Q: What chemical problem does this site pose?

A: The target is a bacterial polymerase nucleotidyl transferase domain-containing protein. The site is mostly helical and mixes glutamates, hydrophobic patches and exposed loop backbone, so a binder must satisfy charges and polar groups while covering greasy surface. All structures and outcomes here are computed, with no experimental confirmation.

Q: The target sequence is: MIRRRKADTYAALNYTGVEDAMVTRLERAEILSYLHHHRDRLLGQYSLETIGVFGSVARSSYTEDSDVDLVVRFLPGTRRIHALKSALRSELEEAFGRPVQVASEKYIKPYYRSKILSETVYV

The starting binder, a nanobody, is: EVQLVESGGGLVQPGGSLRLSCVGSGRILSNTYLGWYRQAPGQEPEFLARITIRGSAFYADSVKGRFTISRDLAKSTVYLQMDYLKPEDTAVYYCNARRRFKRRRAWGQGTQVTVSS

Predicted starting complex, target first:
């Protein structure tokens, strides 16, 4: 049994060979595909040098309660960063149907910054 | 529980077109994210297209410009128009639905598309 022996009733009845672990990988792929598809526009529209995904999506430990965590680096001299982060979060929340957190690399505390960057998948 | 049924698959020559349909139970599509995926034998499943609750669509690079996702909420149906089909598009095609902020997806049983001369 690819799934637990007591798999959810409706999952078992509607199962098409797509497992829970595979669903998690597909959702990760959707998030990355959106970011790759819109990469140049996102960088230009939000004045970004880089954009990456970290946290549970990057580690493939994504759950139904997980946020989508992004880390970005703004172009030098970018003004109104708070407004740009808010706008980016809003776009991505609409696109993914998930809560999105956007972290600016420059303002991450040094301890967390190293951990975050070590697991980040850049697009 | 959401029930989804795909149809419209078949055999088509390279360069041809097909339109896939996915009918959902009830009026669920107005509050769901809808997507199309495919899986070829021996391959991992591949994301193709998604349409958001607000009706915005986006596509995987492999099908951008050739495939179009759309929906008819009154008929509880999502469509995938596939143009300029290639042999590498041969796969079982699945639709799915997910409510906002929920992980659980409803999947159809799939429809076979074969592109062969």
């Amino acid at each position: 049994m690819i799934r637990r022996r007591k798999a959810d009733t409706y999952a078992a009845l509607n199962y098409t060979g797509v497992e829970d672990a595979m669903v998690t990988r597909l959702e990760r792929a959707e998030i990355l595909s959106y970011l790759h598809h819109h990469r140049d526009r996102l960088l230009g529209q939000y004045s970004l040098e880089t954009i990456g995904v970290f946290g549970s999506v990057a580690r493939s430990s994504y759950t139904e309660d997980s946020d989508v965590d992004l880390v970005v680096r703004f172009l030098p001299g970018t003004r109104r960063i708070h407004a740009l982060k808010s706008a980016l979060r809003s776009e991505l929340e609409e696109a993914f149907g998930r809560p999105v957190q956007v972290a600016s690399e420059k303002y991450i505390k040094p301890y967390y910054r190293s951990k975050i960057l070590s697991e980040t998948v850049y697009v | 529980e959401v029930q989804l049924v795909e149809s419209g698959g078949g055999l088509v020559q390279p360069g041809g077109s097909l339109r896939l349909s996915c009918v959902g139970s009830g009026r669920i599509l107005s509050n769901t994210y809808l997507g199309w995926y495919r899986q070829a034998p021996g391959q991992e499943p591949e994301f193709l297209a998604r349409i958001t609750i607000r009706g915005s669509a986006f596509y995987a690079d492999s099908v951008k410009g050739r495939f179009t996702i759309s929906r008819d909420l009154a008929k509880s149906t999502v469509y995938l128009q596939m143009d300029y089909l290639k042999p590498e598009d041969t796969a079982v095609y699945y639709c799915n639905a997910r409510r906002r902020f929920k992980r659980r997806r409803a999947w159809g049983q799939g429809t076979q598309v074969t592109v062969s001369s």

How are swaps compared?

A: Each round alters the baseline, the best design so far, and is judged against it. Swaps are always in the binder, and numbering is sequential along each chain rather than by an antibody scheme.

Q: The first swap is F101Y, in CDR3. Phe101 lies against target Gly97, Arg98 and Pro99, with a backbone hydrogen bond to Gly97. Does it undermine what the baseline does well?

A: No, it is predicted to build on it, and Tyr101 joins the baseline. The ring keeps the same contacts, so they don't explain the gain from the added hydroxyl.

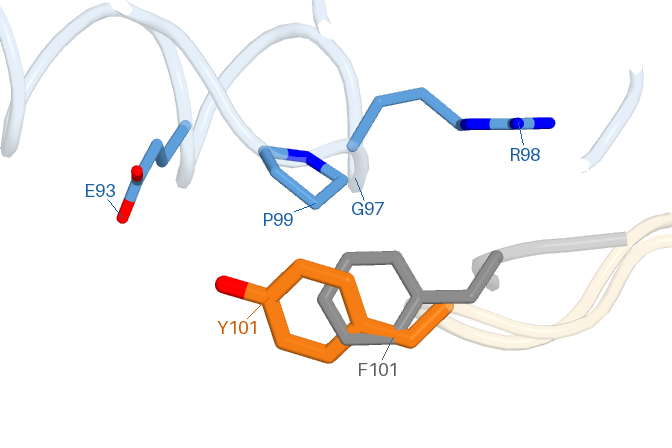
F101Y beside target Glu93, Gly97, Arg98 and Pro99, with the old side chain gray, the new one orange and the target blue. Only one of the repeated predictions is pictured each time, with dashes for its possible hydrogen bonds; the description keeps to bonds found in a majority of the models.

Q: In CDR3, Arg100 forms a salt bridge with target Glu94 and touches Gly97, while Arg103 pairs with target Glu64. Can R100Y with R103Q be regarded as beneficial?

A: No, the prediction is detrimental. Neither new residue holds a steady contact, the binder shifts, and Tyr101 loses target Gly97. Removing two positive charges from beside glutamates probably loosens the loop.

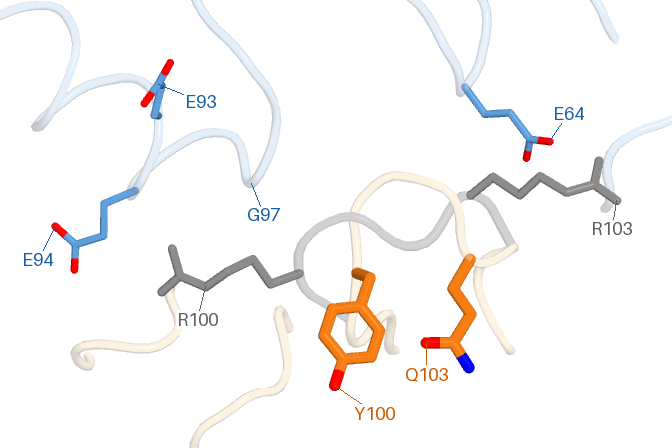
R100Y and R103Q with target Glu64, Glu93, Glu94 and Gly97.

Q: R100A and Y101R change the neighbors that contact target Glu94 and the Gly97 to Pro99 loop. Do they do anything to binding?

A: Yes, they weaken predicted binding greatly, and no reliable pose emerges. Losing a salt bridge and a ring together may be too much.

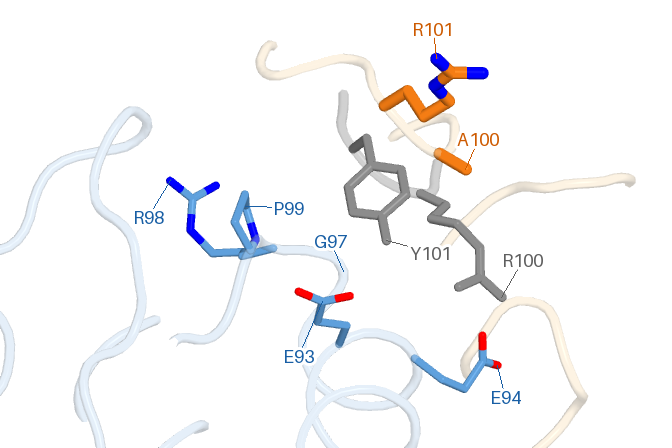
R100A and Y101R with target Glu93, Glu94, Gly97, Arg98 and Pro99.

Q: Phe58 in CDR2 rests on target Glu30, Ser33, Tyr34 and His37, and Tyr101 covers that loop. Is F58L with Y101K beneficial, detrimental or neutral?

A: Strongly detrimental in the prediction, with the binder's placement uncertain. Lysine may suit the neighborhood of target Arg98 poorly, but the two effects can't be separated.

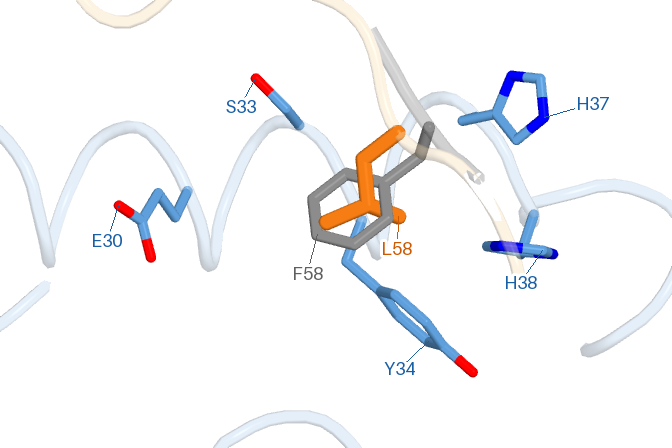
F58L with target Glu30, Ser33, Tyr34, His37 and His38.

Q: Arg50 in CDR2 pairs with target Glu30 and hydrogen-bonds to the Phe96 backbone. Does R50F, with Y101D at the loop contact, reduce affinity?

A: Yes, predicted affinity drops. The pose moves, Phe50 merely leans on target Glu30, and Asp101 finds no lasting partner. Phenylalanine cannot replace arginine's polar bonds, and aspartate presumably covers too little of the loop.

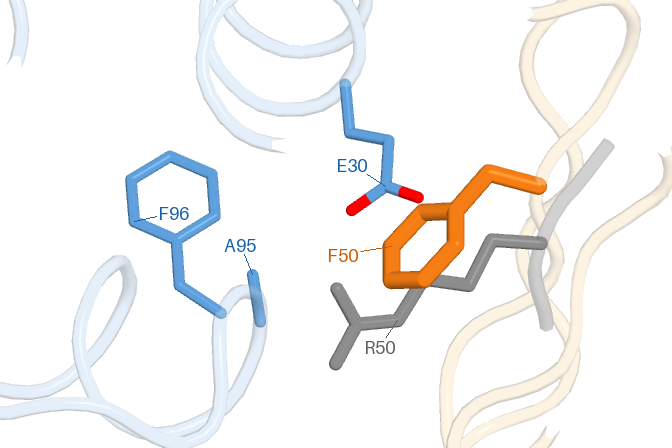
R50F with target Glu30, Ala95 and Phe96.

Q: F58K and Y101W replace the rings on the target's Ser33 helix and Gly97 loop. Do they undermine the baseline?

A: Yes, severely, by prediction, leaving no dependable pose. Tryptophan may be too bulky or lysine unwelcome, but the cause is unresolved.

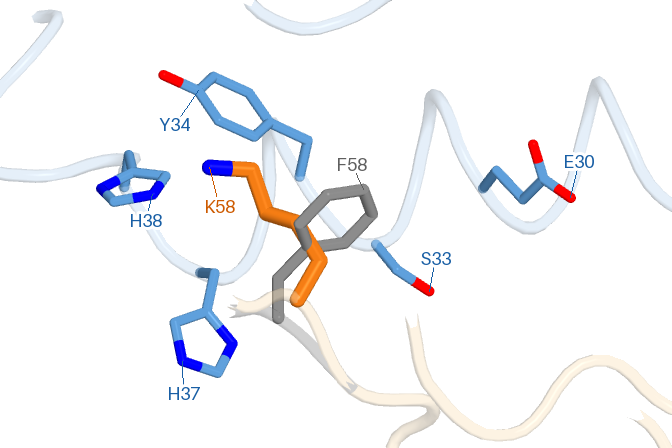
F58K, laid onto the earlier design's pose, with target Glu30, Ser33, Tyr34, His37 and His38.

Q: Y101V and R103G shrink the residues touching the target's Gly97 loop and Glu64. Are they beneficial?

A: No, they are predicted to be highly detrimental, and the complex has no trustworthy arrangement. Valine offers less surface and glycine adds flexibility, which could together unsettle CDR3.

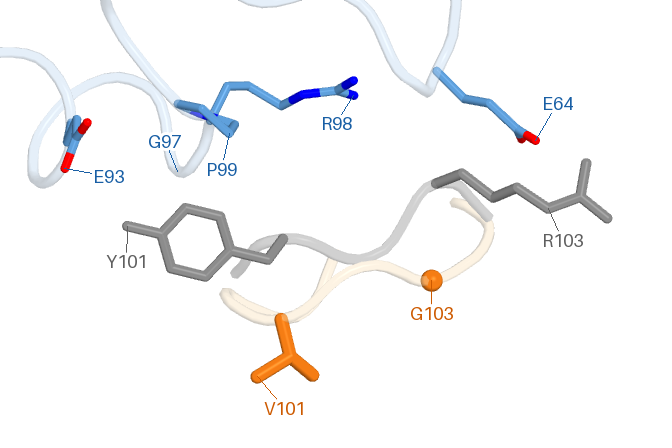
Y101V and R103G, laid onto the earlier design's pose, with target Glu64, Glu93, Gly97, Arg98 and Pro99.

Q: Phe58 still spans target Glu30, Ser33, Tyr34 and His37, and Arg100 pairs with Glu94. Does F58N with R100K do anything to binding?

A: Yes, it strengthens predicted binding, and both swaps enter the baseline. Lys100 keeps the salt bridge. Asn58 hydrogen-bonds to target Ser33 and still touches Tyr34 and His37, while the binder's Tyr59 backbone also bonds to Ser33, although Arg50 loses its polar links. A small amide plausibly suits this polar patch, but neither swap earns credit alone.

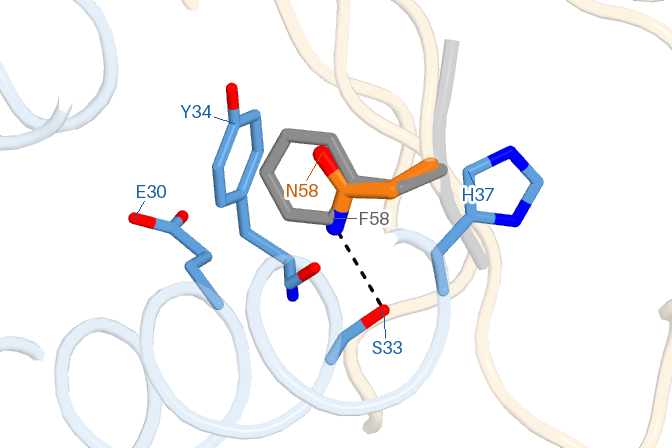
F58N with target Glu30, Ser33, Tyr34 and His37.

Q: N58T changes that partner of target Ser33, and Y101R the ring on the loop. Which label fits?

A: Detrimental, as modelled. Thr58 stays against the helix without the hydrogen bond, and Arg101 only grazes target Gly97. Lost loop coverage is a likely cost.

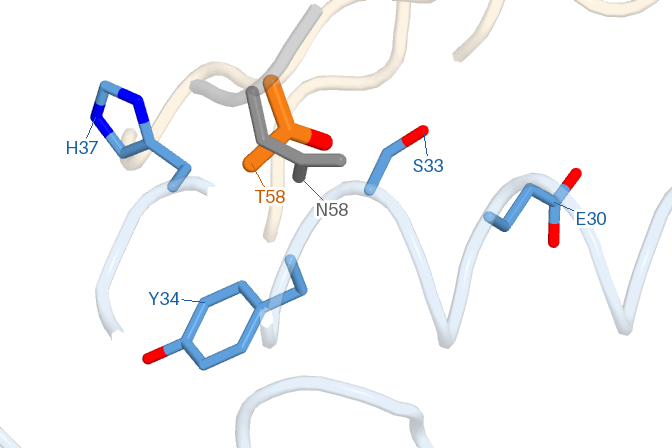
N58T with target Glu30, Ser33, Tyr34 and His37.

Q: Leu34 in CDR1 has no steady target contact, and Tyr59 in CDR2 bonds to target Ser33 through its backbone. Does L34N with Y59N reduce affinity?

A: No, predicted affinity rises, and both are carried forward. Their own contacts are unchanged, but Arg50 regains target Glu30 and Phe96, and the binder's Arg98 no longer crowds the target's Arg98. The benefit seems indirect, perhaps through loop positioning.

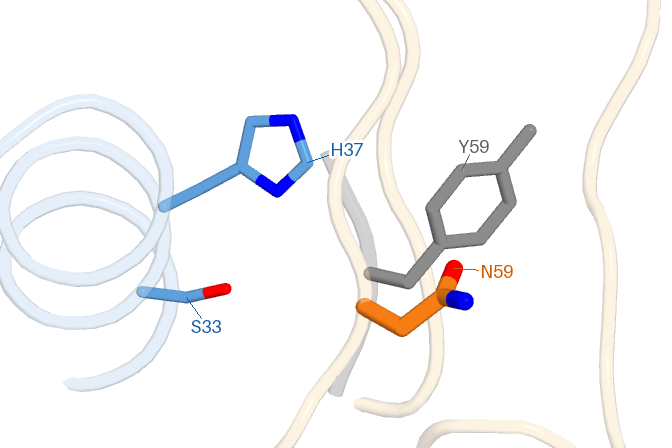
Y59N with target Ser33 and His37.

Q: In this baseline, Tyr101 also hydrogen-bonds to target Glu93, while Arg103 bonds to target Thr24 and the Asp20 backbone and sits near target Arg98. Does Y101G with R103G undermine it?

A: Yes, the predicted loss is large. Both glycines make backbone hydrogen bonds, and position 101 keeps its bond to target Gly97, but the ring's packing is gone. Backbone bonds apparently cannot make up for these side chains.

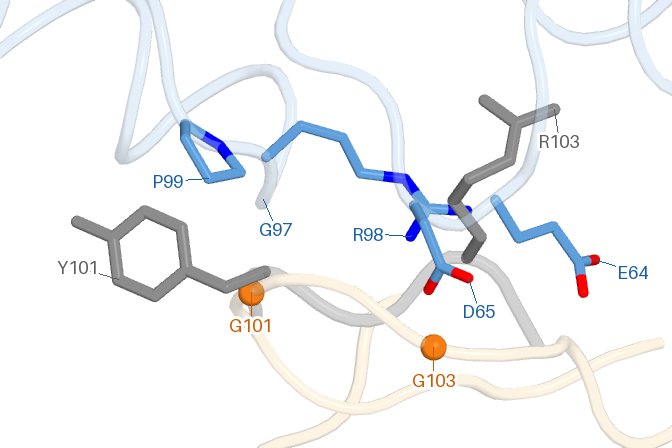
Y101G and R103G, with the old binder laid onto the new pose, beside target Glu64, Asp65, Gly97, Arg98 and Pro99.

Q: Asn58 bonds to target Ser33, and Arg104 in CDR3 just brushes target Tyr15. Is N58T with R104T beneficial?

A: No, it is inconsequential in the prediction, so the baseline stays. Thr58 keeps target Tyr34 and His37 but loses Ser33, and Thr104 makes no stable contact. That hydrogen bond looks dispensable, which points to Arg101 as the trouble in the earlier N58T round.

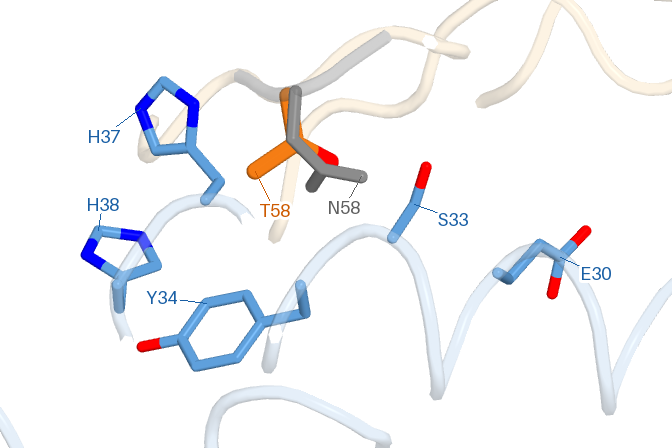
N58T with target Glu30, Ser33, Tyr34, His37 and His38.

Q: Tyr33 in CDR1 covers target Glu94 through Gly97 and hydrogen-bonds to the backbone at both ends. Ser56 in CDR2 bonds to target His38. Does Y33S with S56E do anything?

A: Yes, predicted binding weakens sharply, with no credible pose. Serine probably leaves that helix end uncovered, though adding glutamate near an acidic surface could also hurt.

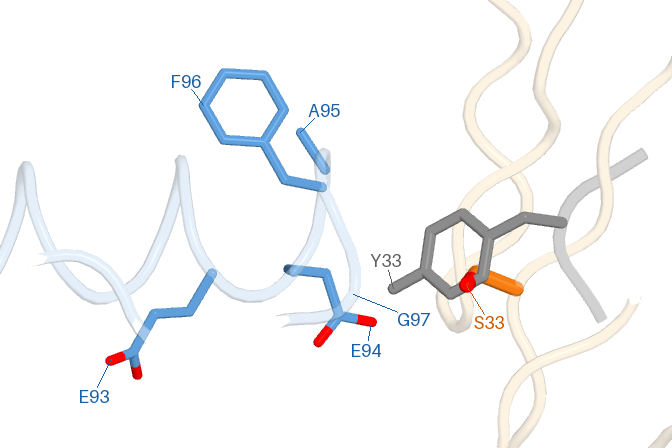
Y33S with target Glu93, Glu94, Ala95, Phe96 and Gly97.

Q: Y33F alters the same tyrosine, and N59D the residue whose backbone meets target Ser33. Beneficial, detrimental or neutral?

A: Neutral, by prediction, and neither is kept. Phe33 gives up the hydrogen bonds but still covers target Ala95, Phe96 and Gly97, and Asp59 retains the backbone bond. Arg50 and Tyr101 lose polar links while Arg103 gains contacts. The ring at 33 seems to matter more than its hydroxyl.

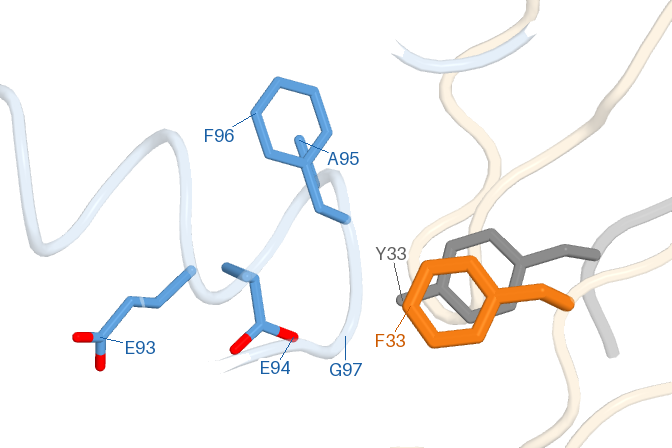
Y33F with target Glu93, Glu94, Ala95, Phe96 and Gly97.

Q: Thr52 in CDR2 sits against target Ala95, and Arg104 skims target Tyr15. Does T52S with R104G reduce affinity?

A: Yes, computed affinity falls. Ser52 scarcely reaches target Glu94 and Ala95, Gly104 has no steady partner, and Arg50 and Tyr101 lose polar links. Since threonine at 104 was tolerated, the missing methyl at 52 or glycine's flexibility may be responsible.

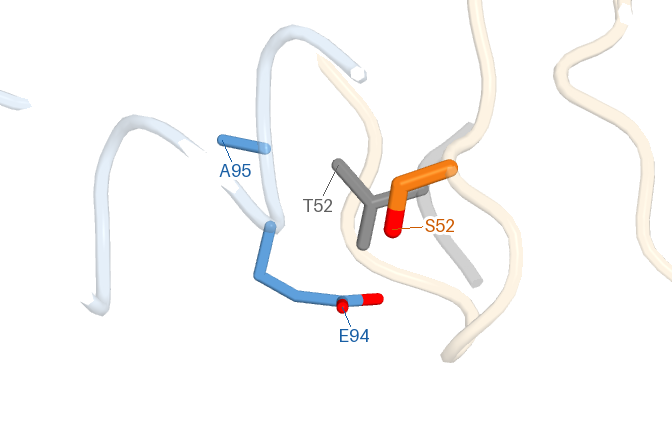
T52S with target Glu94 and Ala95.

Q: Arg50 pairs with target Glu30 and bonds to the Ala95 and Phe96 backbone. Arg54, also in CDR2, pairs with target Glu94. Does R50N with R54D undermine the baseline?

A: Yes, heavily, in the prediction, and no convincing pose remains. Removing one positive charge and reversing another likely turns attraction to these glutamates into repulsion.

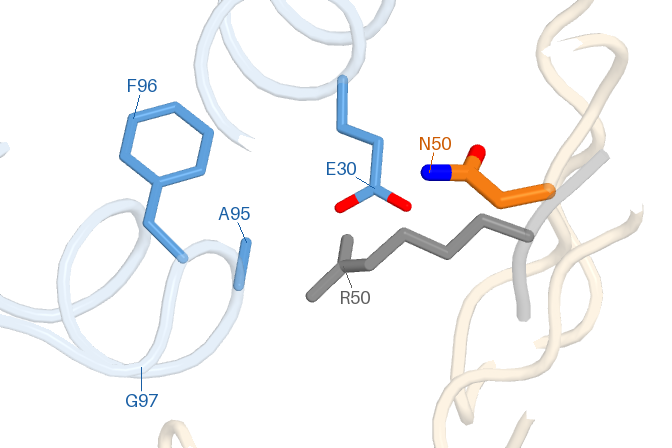
R50N with target Glu30, Ala95, Phe96 and Gly97.

Q: Arg103 bonds to target Asp20 and Thr24. Arg105, also in CDR3, touches target Val23 and pairs with Glu27 and Glu30. Is R103V with R105Y beneficial?

A: No, it is predicted to be detrimental. The binder shifts, Val103 touches target Glu64, and Tyr105 rests on Val23 and hydrogen-bonds to Glu27. A neutral hydroxyl is probably a poor substitute for a charge shared between glutamates.

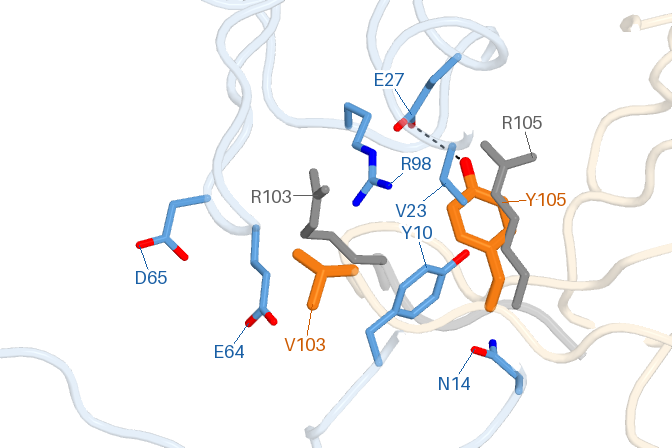
R103V and R105Y with target Tyr10, Asn14, Val23, Glu27, Glu64, Asp65 and Arg98.

Q: Which design comes out best?

A: The one carrying L34N, F58N, Y59N, R100K and F101Y. It is predicted to bind far better than the start, with a confidently modelled interface.

Its sequence is: EVQLVESGGGLVQPGGSLRLSCVGSGRILSNTYNGWYRQAPGQEPEFLARITIRGSANNADSVKGRFTISRDLAKSTVYLQMDYLKPEDTAVYYCNARRKYKRRRAWGQGTQVTVSS

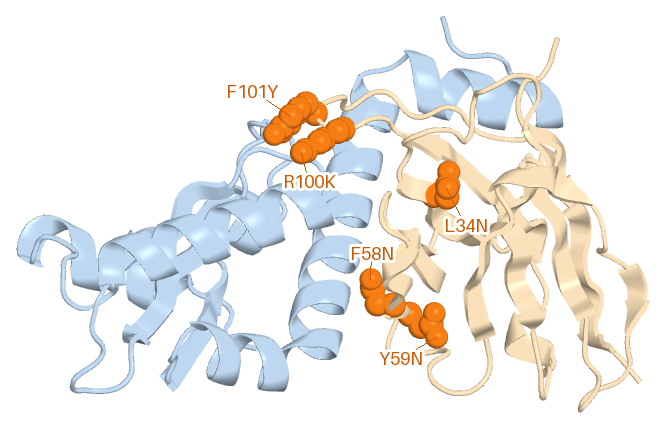
The whole final complex, with the target pale blue, the binder pale orange and side chains that differ from the start as orange spheres.

Q: What does this target want from a binder?

A: The predictions favor aromatic rings at binder positions 33 and 101, covering target Glu94 through Pro99: tyrosine or phenylalanine at 33, and preferably tyrosine at 101. They favor positive residues facing the glutamates, with Arg50 and Arg105 at target Glu30 and Glu27, and Arg54 and Lys100 at target Glu94. A small polar residue suits 58, Thr52 and Arg103 look worth keeping, and asparagines at 34 and 59 help as a pair. The framework's Tyr37, Phe47 and Trp107, never varied, cover the target helix around Leu26 and Glu30.

Designs fare worse when they put small or charged residues at 101, remove the ring at 33, strip positive charges from the glutamate contacts or add glycines to CDR3. Most of this evidence comes from paired swaps, so the rules for single positions remain inferences.